Researcher: How does a binder grip a helical surface that is mostly greasy, with only scattered polar and charged groups to fix its position? That is the problem at this site on a phosphoenolpyruvate protein kinase from Alphaproteobacteria.

The target sequence is: MAGLLNHMLSRPVVTGAIKVSLFVGTCLNAINQGSALWHGAGVEWGKVLLNYTVPYLVASYSAAKARKALER

The starting design, a 76-residue minibinder, is: SLEAKKEEAIKLIAKLVNKVADDENKEPIFKLVVKHIDIFQEITEEDAKENPDPLAAQNFEEGLDTLIAALEVQLQ

Co-folded model of the target and the binder:
Amino acid sequence: MAGLLNHMLSRPVVTGAIKVSLFVGTCLNAINQGSALWHGAGVEWGKVLLNYTVPYLVASYSAAKARKALER
Amino acid sequence: SLEAKKEEAIKLIAKLVNKVADDENKEPIFKLVVKHIDIFQEITEEDAKENPDPLAAQNFEEGLDTLIAALEVQLQ
């Protein structure tokens, strides 16, 4: 039986999650870091990275769960 | 509905922009983020036309759900 992790690493889930992560992360960074990015100083790069990483994990988990449900 | 989720996301974006952005940047940031939603919608719809994956059509809604959840967390 394919596990949830196998679906999370599959090409359709990975490519979809990358698109969602880029979408969500860019929205969040524009809102939260827009002024700092404009000035090129004071940017919290750890927070910038988290705004892409967390949505990726959420999206890949959600997509993998949806695909696992379809196998039955 | 998908249109209702899009409107909900836009309302949450407005709230977060008003909370964290400088006054002079509020409108430009809001307009940019709303335009980005429209671009993402177009990208995901074009992908669904050529992608053999039947779930590709759900990428826009997945993006909206993920964005709404992230916005709600940051508004707390």
């Amino acid at each position: 039986m394919a596990g949830l992790l196998n679906h999370m690493l599959s090409r359709p889930v990975v490519t979809g999650a990358i698109k969602v992560s880029l979408f969500v992360g860019t929205c969040l960074n524009a809102i939260n870091q827009g002024s700092a990015l404009w000035h090129g100083a004071g940017v919290e790069w750890g927070k910038v990275l988290l705004n892409y990483t967390v949505p990726y994990l959420v999206a890949s988990y959600s997509a993998a769960k949806a695909r696992k449900a379809l196998e039955r | 509905s998908l249109e209702a989720k899009k409107e909900e996301a836009i309302k949450l974006i407005a709230k977060l922009v008003n909370k964290v952005a400088d006054d002079e940047n509020k409108e430009p940031i809001f307009k940019l983020v709303v335009k980005h939603i429209d671009i993402f919608q177009e990208i995901t719809e074009e992908d669904a036309k050529e992608n053999p994956d039947p779930l590709a059509a759900q990428n826009f809604e997945e993006g909206l759900d993920t964005l709404i959840a992230a916005l709600e967390v940051q508004l707390q």

Modeller: The structures and binding changes we discuss all come from computation, not measurement. Each candidate is compared with the current lead, initially the starting design.

Researcher: Binder His36, in helix 2, rests against target Phe23, Thr26 and Cys27. How would you describe the impact of H36L on binding?

Modeller: Negligible, the prediction says, so the starting design stays. Leucine keeps Thr26 and Cys27 but lets go of Phe23. A greasier side chain may just offset the lost ring contact.

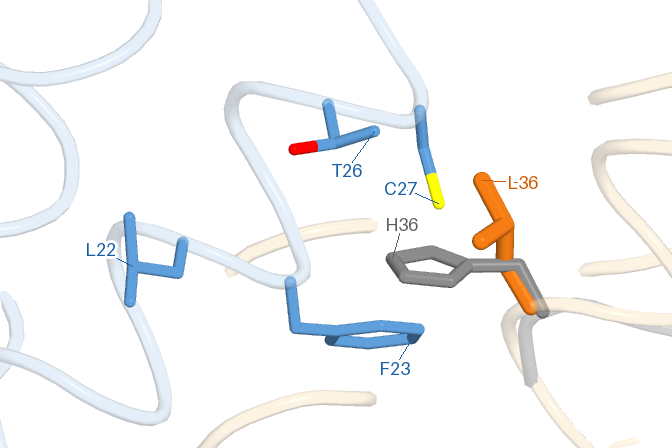
H36L beside target Leu22, Phe23, Thr26 and Cys27, with the old side chain gray, the new one orange and target residues blue. Dashes in these pictures mark polar contacts in a single prediction; a bond that most other predictions lack is treated as absent in the text.

Researcher: Binder Leu67, in helix 3, lies against target Phe23, Val24 and Cys27. Does L67Y make the binder stick better?

Modeller: No, predicted binding is far worse. Tyrosine keeps those neighbours and hydrogen-bonds to the Phe23 backbone, but binder Phe40 loses target Lys19, and binder Glu62 loses its hydrogen bond to target Ser62. The bulky, polar-tipped ring probably fits this nonpolar spot poorly.

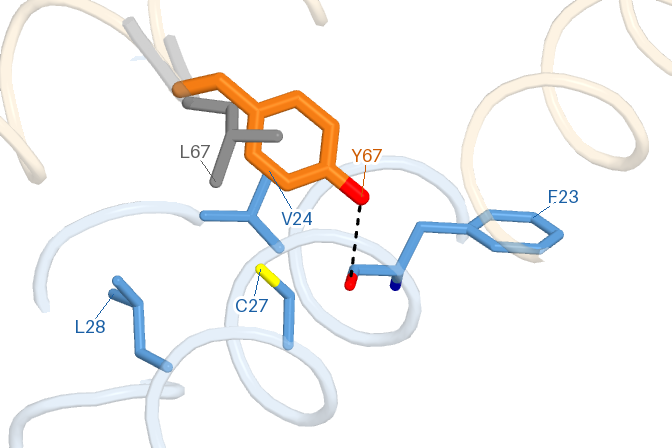
L67Y with target Phe23, Val24, Cys27 and Leu28.

Researcher: Binder Ile13 grazes target Ile31, binder Asn25 grazes Ser35, and binder Asn59 grazes Gly16 and Val20. Would I13W, N25I and N59L together make the binder better?

Modeller: Probably not; it looks worse in the model. Trp13 meets target Cys27 and Ile31, Ile25 meets Ser35 and Trp38, and Leu59 meets Gly16, Lys19 and Val20. However, hydrogen bonds to target Ser62 and Asn32 disappear. The added bulk may disturb the fit, though no single swap can be blamed.

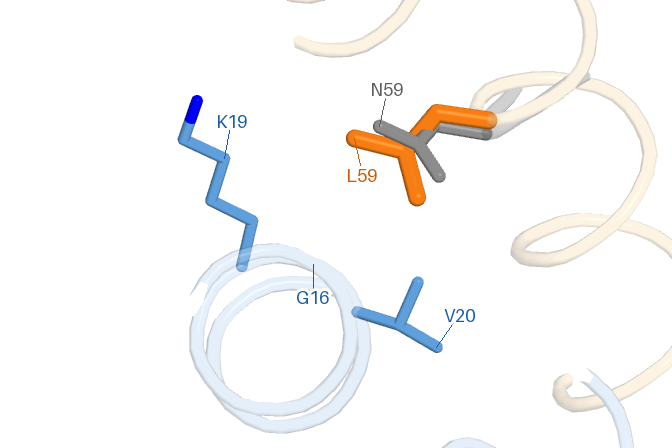
N59L with target Gly16, Lys19 and Val20.

Researcher: Back to binder Leu67, against target Phe23, Val24 and Cys27. What does L67K do to the strength of the complex?

Modeller: It weakens it greatly in the prediction, and no reliable binding arrangement emerges. Burying a charge among nonpolar groups is a likely cost. Together with tyrosine, this suggests the spot prefers a moderately sized hydrocarbon.

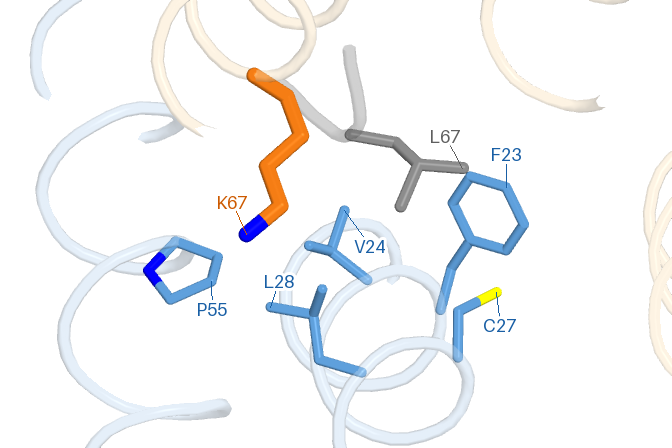
L67K laid onto the earlier design's pose, with target Phe23, Val24, Cys27, Leu28 and Pro55.

Researcher: Binder Leu16, in helix 1, touches target Ile31. Binder Pro54, in a loop, has no lasting contact, and Thr66, in helix 3, meets target Val20, Val24 and Pro55. Do L16Q, P54D and T66I compromise recognition?

Modeller: No, predicted recognition improves, and this candidate becomes the current lead. Gln16 keeps Ile31 and adds a hydrogen bond to target Asn32. Ile66 covers target Val24, Pro55, Val58 and Ala59, a patch that plausibly prefers hydrocarbon to a hydroxyl. Asp54 makes no lasting contact here, while binder Asp22 gains a hydrogen bond to target His39. The credit belongs to the set.

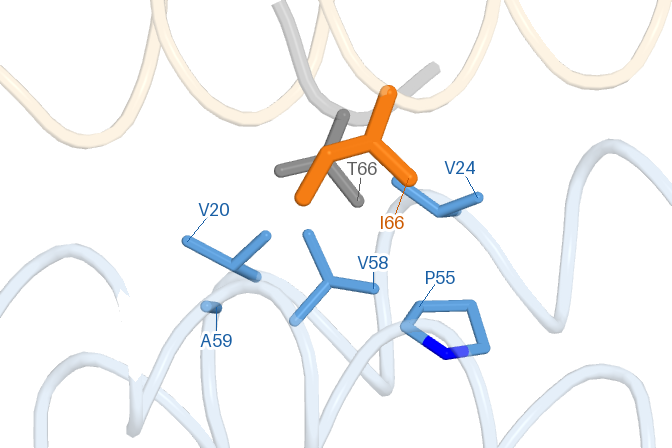
T66I with target Val20, Val24, Pro55, Val58 and Ala59.

Researcher: Binder Ile13 now touches target Ile31, binder Ile29 touches Gly34, and binder Phe40 lies against Lys19 and Phe23. Is the I13Y, I29L, F40N variant going to bind worse?

Modeller: Yes, far worse by prediction. Tyr13 hydrogen-bonds to the target Cys27 backbone, and Leu29 shifts to Ala30 and Ile31. Asn40 keeps only Phe23, and hydrogen bonds to target Ser35 and His39 vanish. Replacing a large ring with a small amide may contribute, but the swaps are not separated.

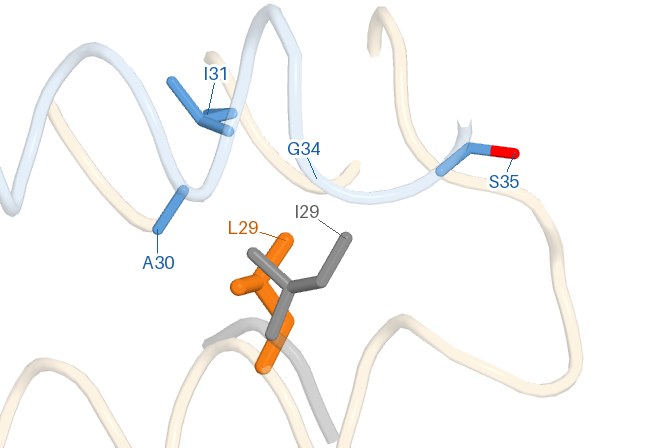
I29L with target Ala30, Ile31, Gly34 and Ser35.

Researcher: Binder Gln41, in helix 2, has no persistent contact with the target. What impact does Q41E have?

Modeller: Negligible, most likely, so the current lead stands. Glutamate finds no partner either, and the modelled interface shifts only a little. The new charge presumably stays in water.

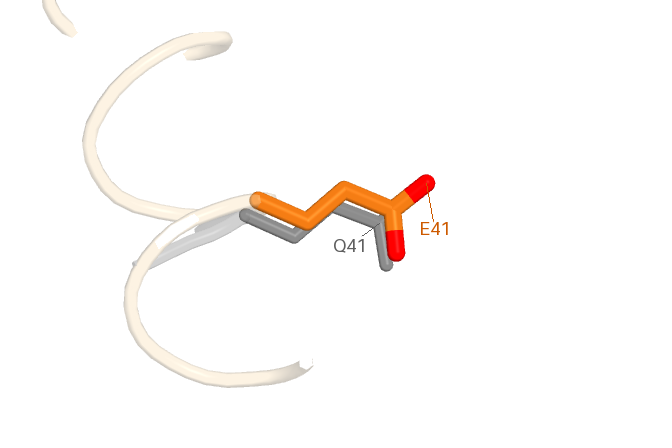
Q41E, with no target residue close enough to draw.

Researcher: Binder Phe40 contacts target Lys19 and Phe23. In binder helix 3, Glu62 brushes target Val20, Val58, Ala59 and Ser62, and Leu71 touches Leu28. Do F40Y, E62S and L71F make it stick better?

Modeller: No, they make predicted binding much worse. Tyr40 keeps Phe23 but loses Lys19, and the serine has no lasting contact. Phe71 adds target Ile31, while binder Ala70 comes off Leu28. Either new ring might upset the packing; this candidate cannot tell us which swap matters.

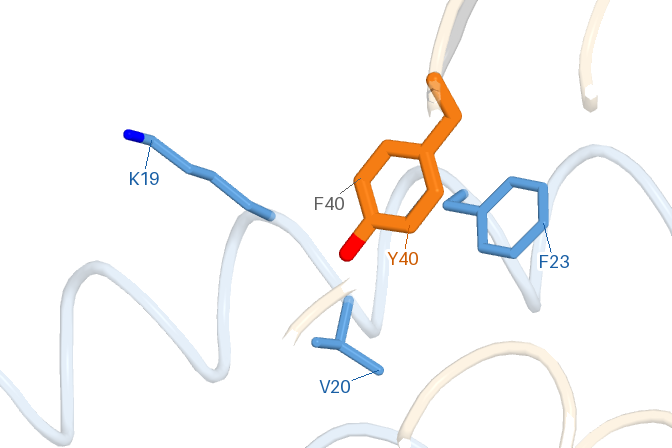
F40Y with target Lys19, Val20 and Phe23.

Researcher: In the current lead, binder His36 touches target Phe23, Thr26 and Cys27, and hydrogen-bonds to the Phe23 backbone. Would H36F make the binder better?

Modeller: Probably not; it looks unchanged in the model, and is not kept. Phenylalanine retains only Thr26 and Cys27. Its nonpolar surface may compensate for losing the hydrogen bond.

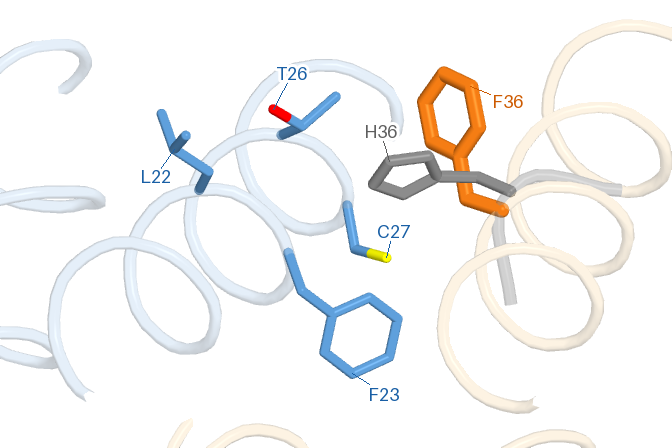
H36F with target Leu22, Phe23, Thr26 and Cys27.

Researcher: Binder Asn25, in helix 2, hydrogen-bonds to target Ser35 and touches Trp38. What does N25L do to the strength of the complex?

Modeller: It is predicted to strengthen it, making this the current lead. Leucine lies against both residues, and binder Asp53 gains a salt bridge to target Arg67. Covering the tryptophan ring may be worth more than the hydrogen bond. Isoleucine made the same contacts in a poorer candidate, but other swaps came with it.

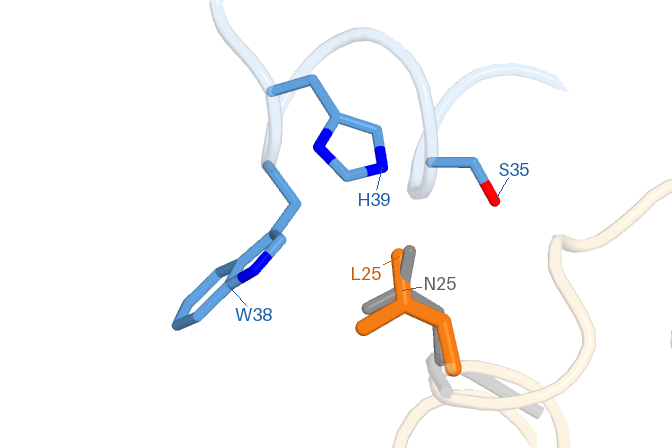
N25L with target Ser35, Trp38 and His39.

Researcher: Binder Asp47, in helix 2, forms a salt bridge with target Lys19. Does D47F compromise recognition?

Modeller: No, predicted recognition is about the same, and aspartate stays. Phenylalanine only skims Lys19. Contacts with target Arg67 go, while new ones form with Phe23 and Ala59. The salt bridge seems dispensable, perhaps because water competes for both charges.

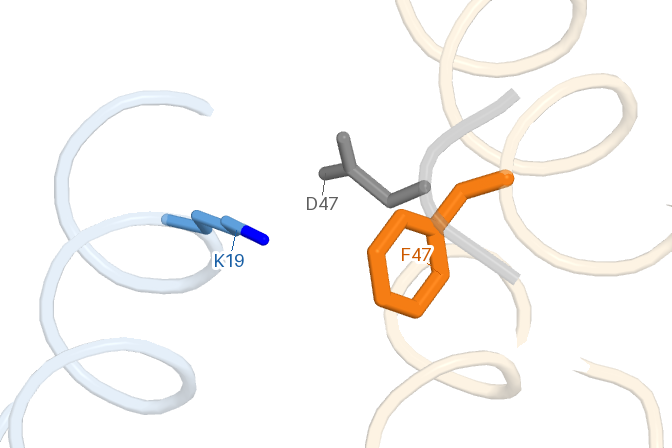
D47F with target Lys19.

Researcher: Binder His36 still touches target Phe23, Thr26 and Cys27. On this lead, is the H36L variant going to bind worse?

Modeller: No, better in the prediction, and it becomes the current lead. Leucine again contacts Thr26 and Cys27, and this time binder Leu67 picks up target Phe23. The same swap was neutral in the starting design, so its value apparently depends on the surrounding fit. Its own contacts do not explain the difference.

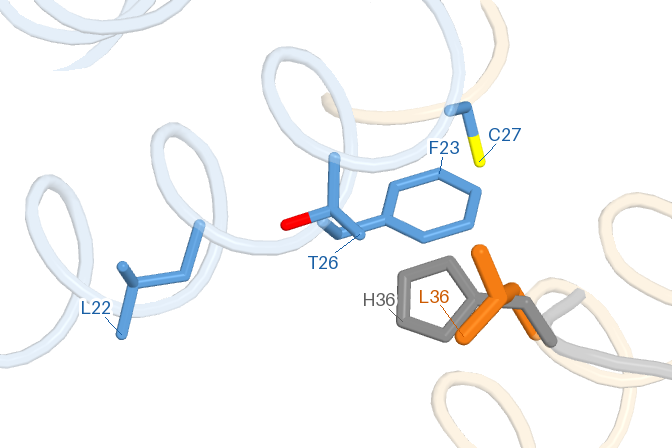
H36L with target Leu22, Phe23, Thr26 and Cys27.

Researcher: Along helix 2, binder Leu36 contacts target Thr26 and Cys27, Ile37 contacts Phe23, and Phe40 spans Lys19, Val20 and Phe23. How would you describe the impact of L36I, I37L and F40L?

Modeller: Strongly negative, according to the model. Ile36 keeps only Cys27, while Leu37 and Leu40 touch only Phe23. The salt bridge to target Lys19 also goes, as does binder Leu67's contact with Phe23. All the replacements are hydrophobic, so shape and reach seem to matter here.

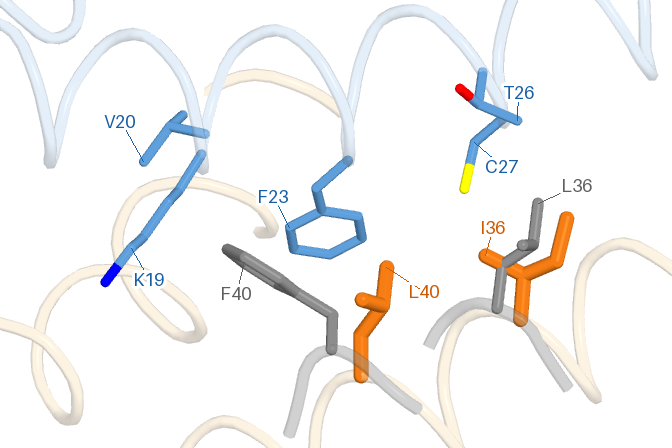
L36I and F40L with target Lys19, Val20, Phe23, Thr26 and Cys27.

Researcher: Binder Glu24 brushes target His39, binder loop residue Leu55 touches Arg67, and binder Glu62 brushes Val58, Ala59 and Ser62. Do E24Q, L55V and E62N make it stick better?

Modeller: No, predicted binding stays roughly where it was, and so does the current lead. Neither amide makes a lasting contact. Val55 touches target Pro12, Val13 and Ala63 as well as Arg67, so a wider set of neighbours need not bring a net gain.

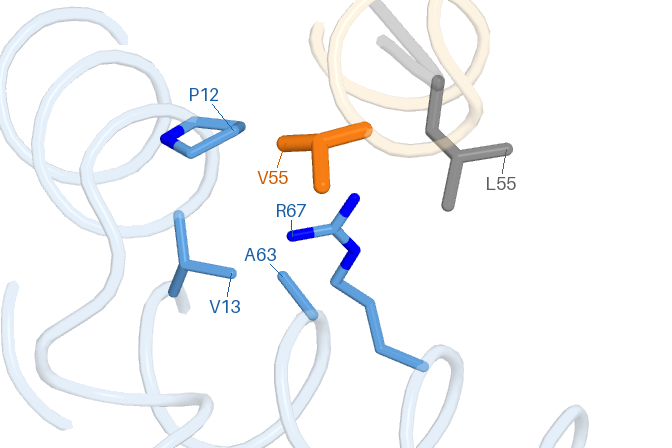
L55V with target Pro12, Val13, Ala63 and Arg67.

Researcher: Binder Ile29 meets target Ile31 and Gly34, binder Leu36 meets Thr26 and Cys27, and binder Gly63, in helix 3, skims Val20, Phe23 and Val24. Would I29V, L36F and G63A make the binder better?

Modeller: Probably not; the prediction looks worse. Val29 loses Gly34, Phe36 adds Phe23, and Ala63 presses against target Val20 and Phe23. Binder Asp22 also loses packing against target Ser35. Crowding around Phe23 is possible, though phenylalanine alone was tolerated at 36 earlier, and the cause remains unresolved.

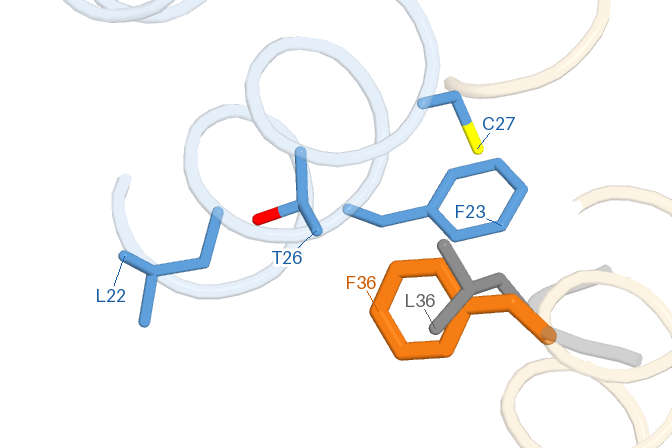
L36F with target Leu22, Phe23, Thr26 and Cys27.

Researcher: Binder Ala21, in a loop, grazes target Ser35. Binder Phe40 covers Lys19, Val20 and Phe23, and binder Ile66 covers Val24, Pro55, Val58 and Ala59. What do A21E, F40G and I66L do to the complex?

Modeller: They weaken it greatly in the model. Glu21 and Gly40 have no lasting contacts, Leu66 loses Ala59, and binder Asp22 releases target Ser35. Glycine probably leaves a gap and loosens the helix. Every candidate replacing Phe40 fares far worse, although each carries other swaps too.

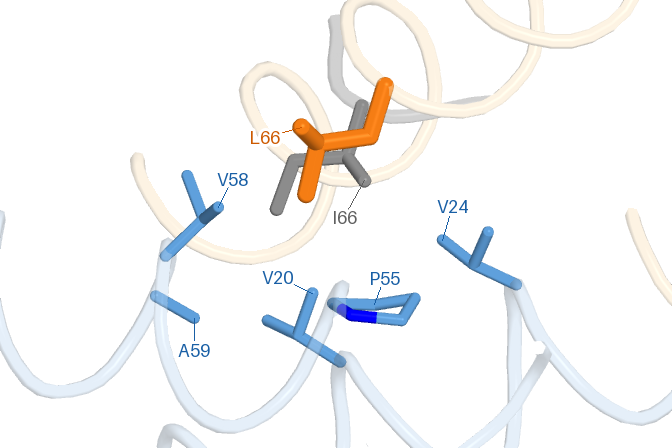
I66L with target Val20, Val24, Pro55, Val58 and Ala59.

Researcher: Binder Asp47 pairs with target Lys19 in the current lead. Does D47W compromise recognition?

Modeller: Yes, predicted recognition suffers. Tryptophan leans on Lys19, and binder Leu67 loses target Phe23. Phenylalanine gave up the same salt bridge without harm, so tryptophan's greater bulk is the likelier explanation.

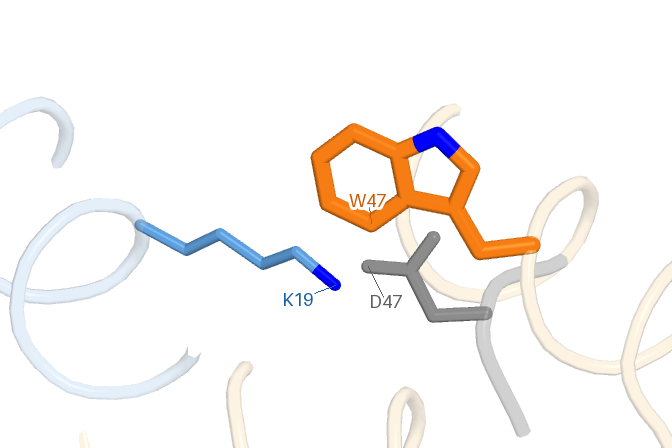
D47W with target Lys19.

Researcher: Which design comes out best overall?

Modeller: The one carrying L16Q, N25L, H36L, P54D and T66I. It is predicted to bind far better than the start, with a confidently modelled interface in which binder Asp54 now forms a salt bridge and a backbone hydrogen bond with target Arg67.

Its sequence is: SLEAKKEEAIKLIAKQVNKVADDELKEPIFKLVVKLIDIFQEITEEDAKENPDDLAAQNFEEGLDILIAALEVQLQ

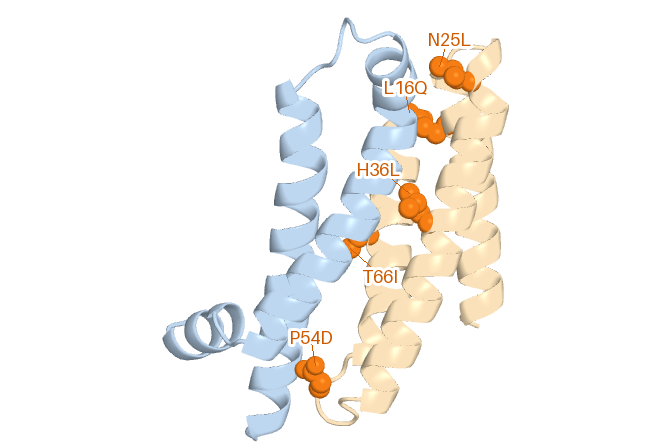
The whole final complex, target pale blue and binder pale orange, with side chains that differ from the start as orange spheres.

Researcher: What does this target want from a binder?

Modeller: The predictions favor a closely fitted nonpolar core. That means binder Leu67 against target Phe23, Cys27 and Leu28, Leu36 against Thr26 and Cys27, and Leu25 over Trp38. They also support Phe40 across target Lys19, Val20 and Phe23, and Ile66 in the patch around Val24 and Pro55, though neither is tested alone. Aliphatic binder residues at 13, 17, 20, 29 and 33 surround target Ile31.

Around that core, the favored design has polar partners: binder Gln16 and Gln74 for target Asn32, Asp22 for Ser35 and His39, Asp54 for Arg67, and the apparently replaceable Asp47 for Lys19. The predictions argue against a charge or a bulky polar ring at binder position 67 and tryptophan at 47, and urge caution in replacing Phe40 or adding bulk just to gain contacts.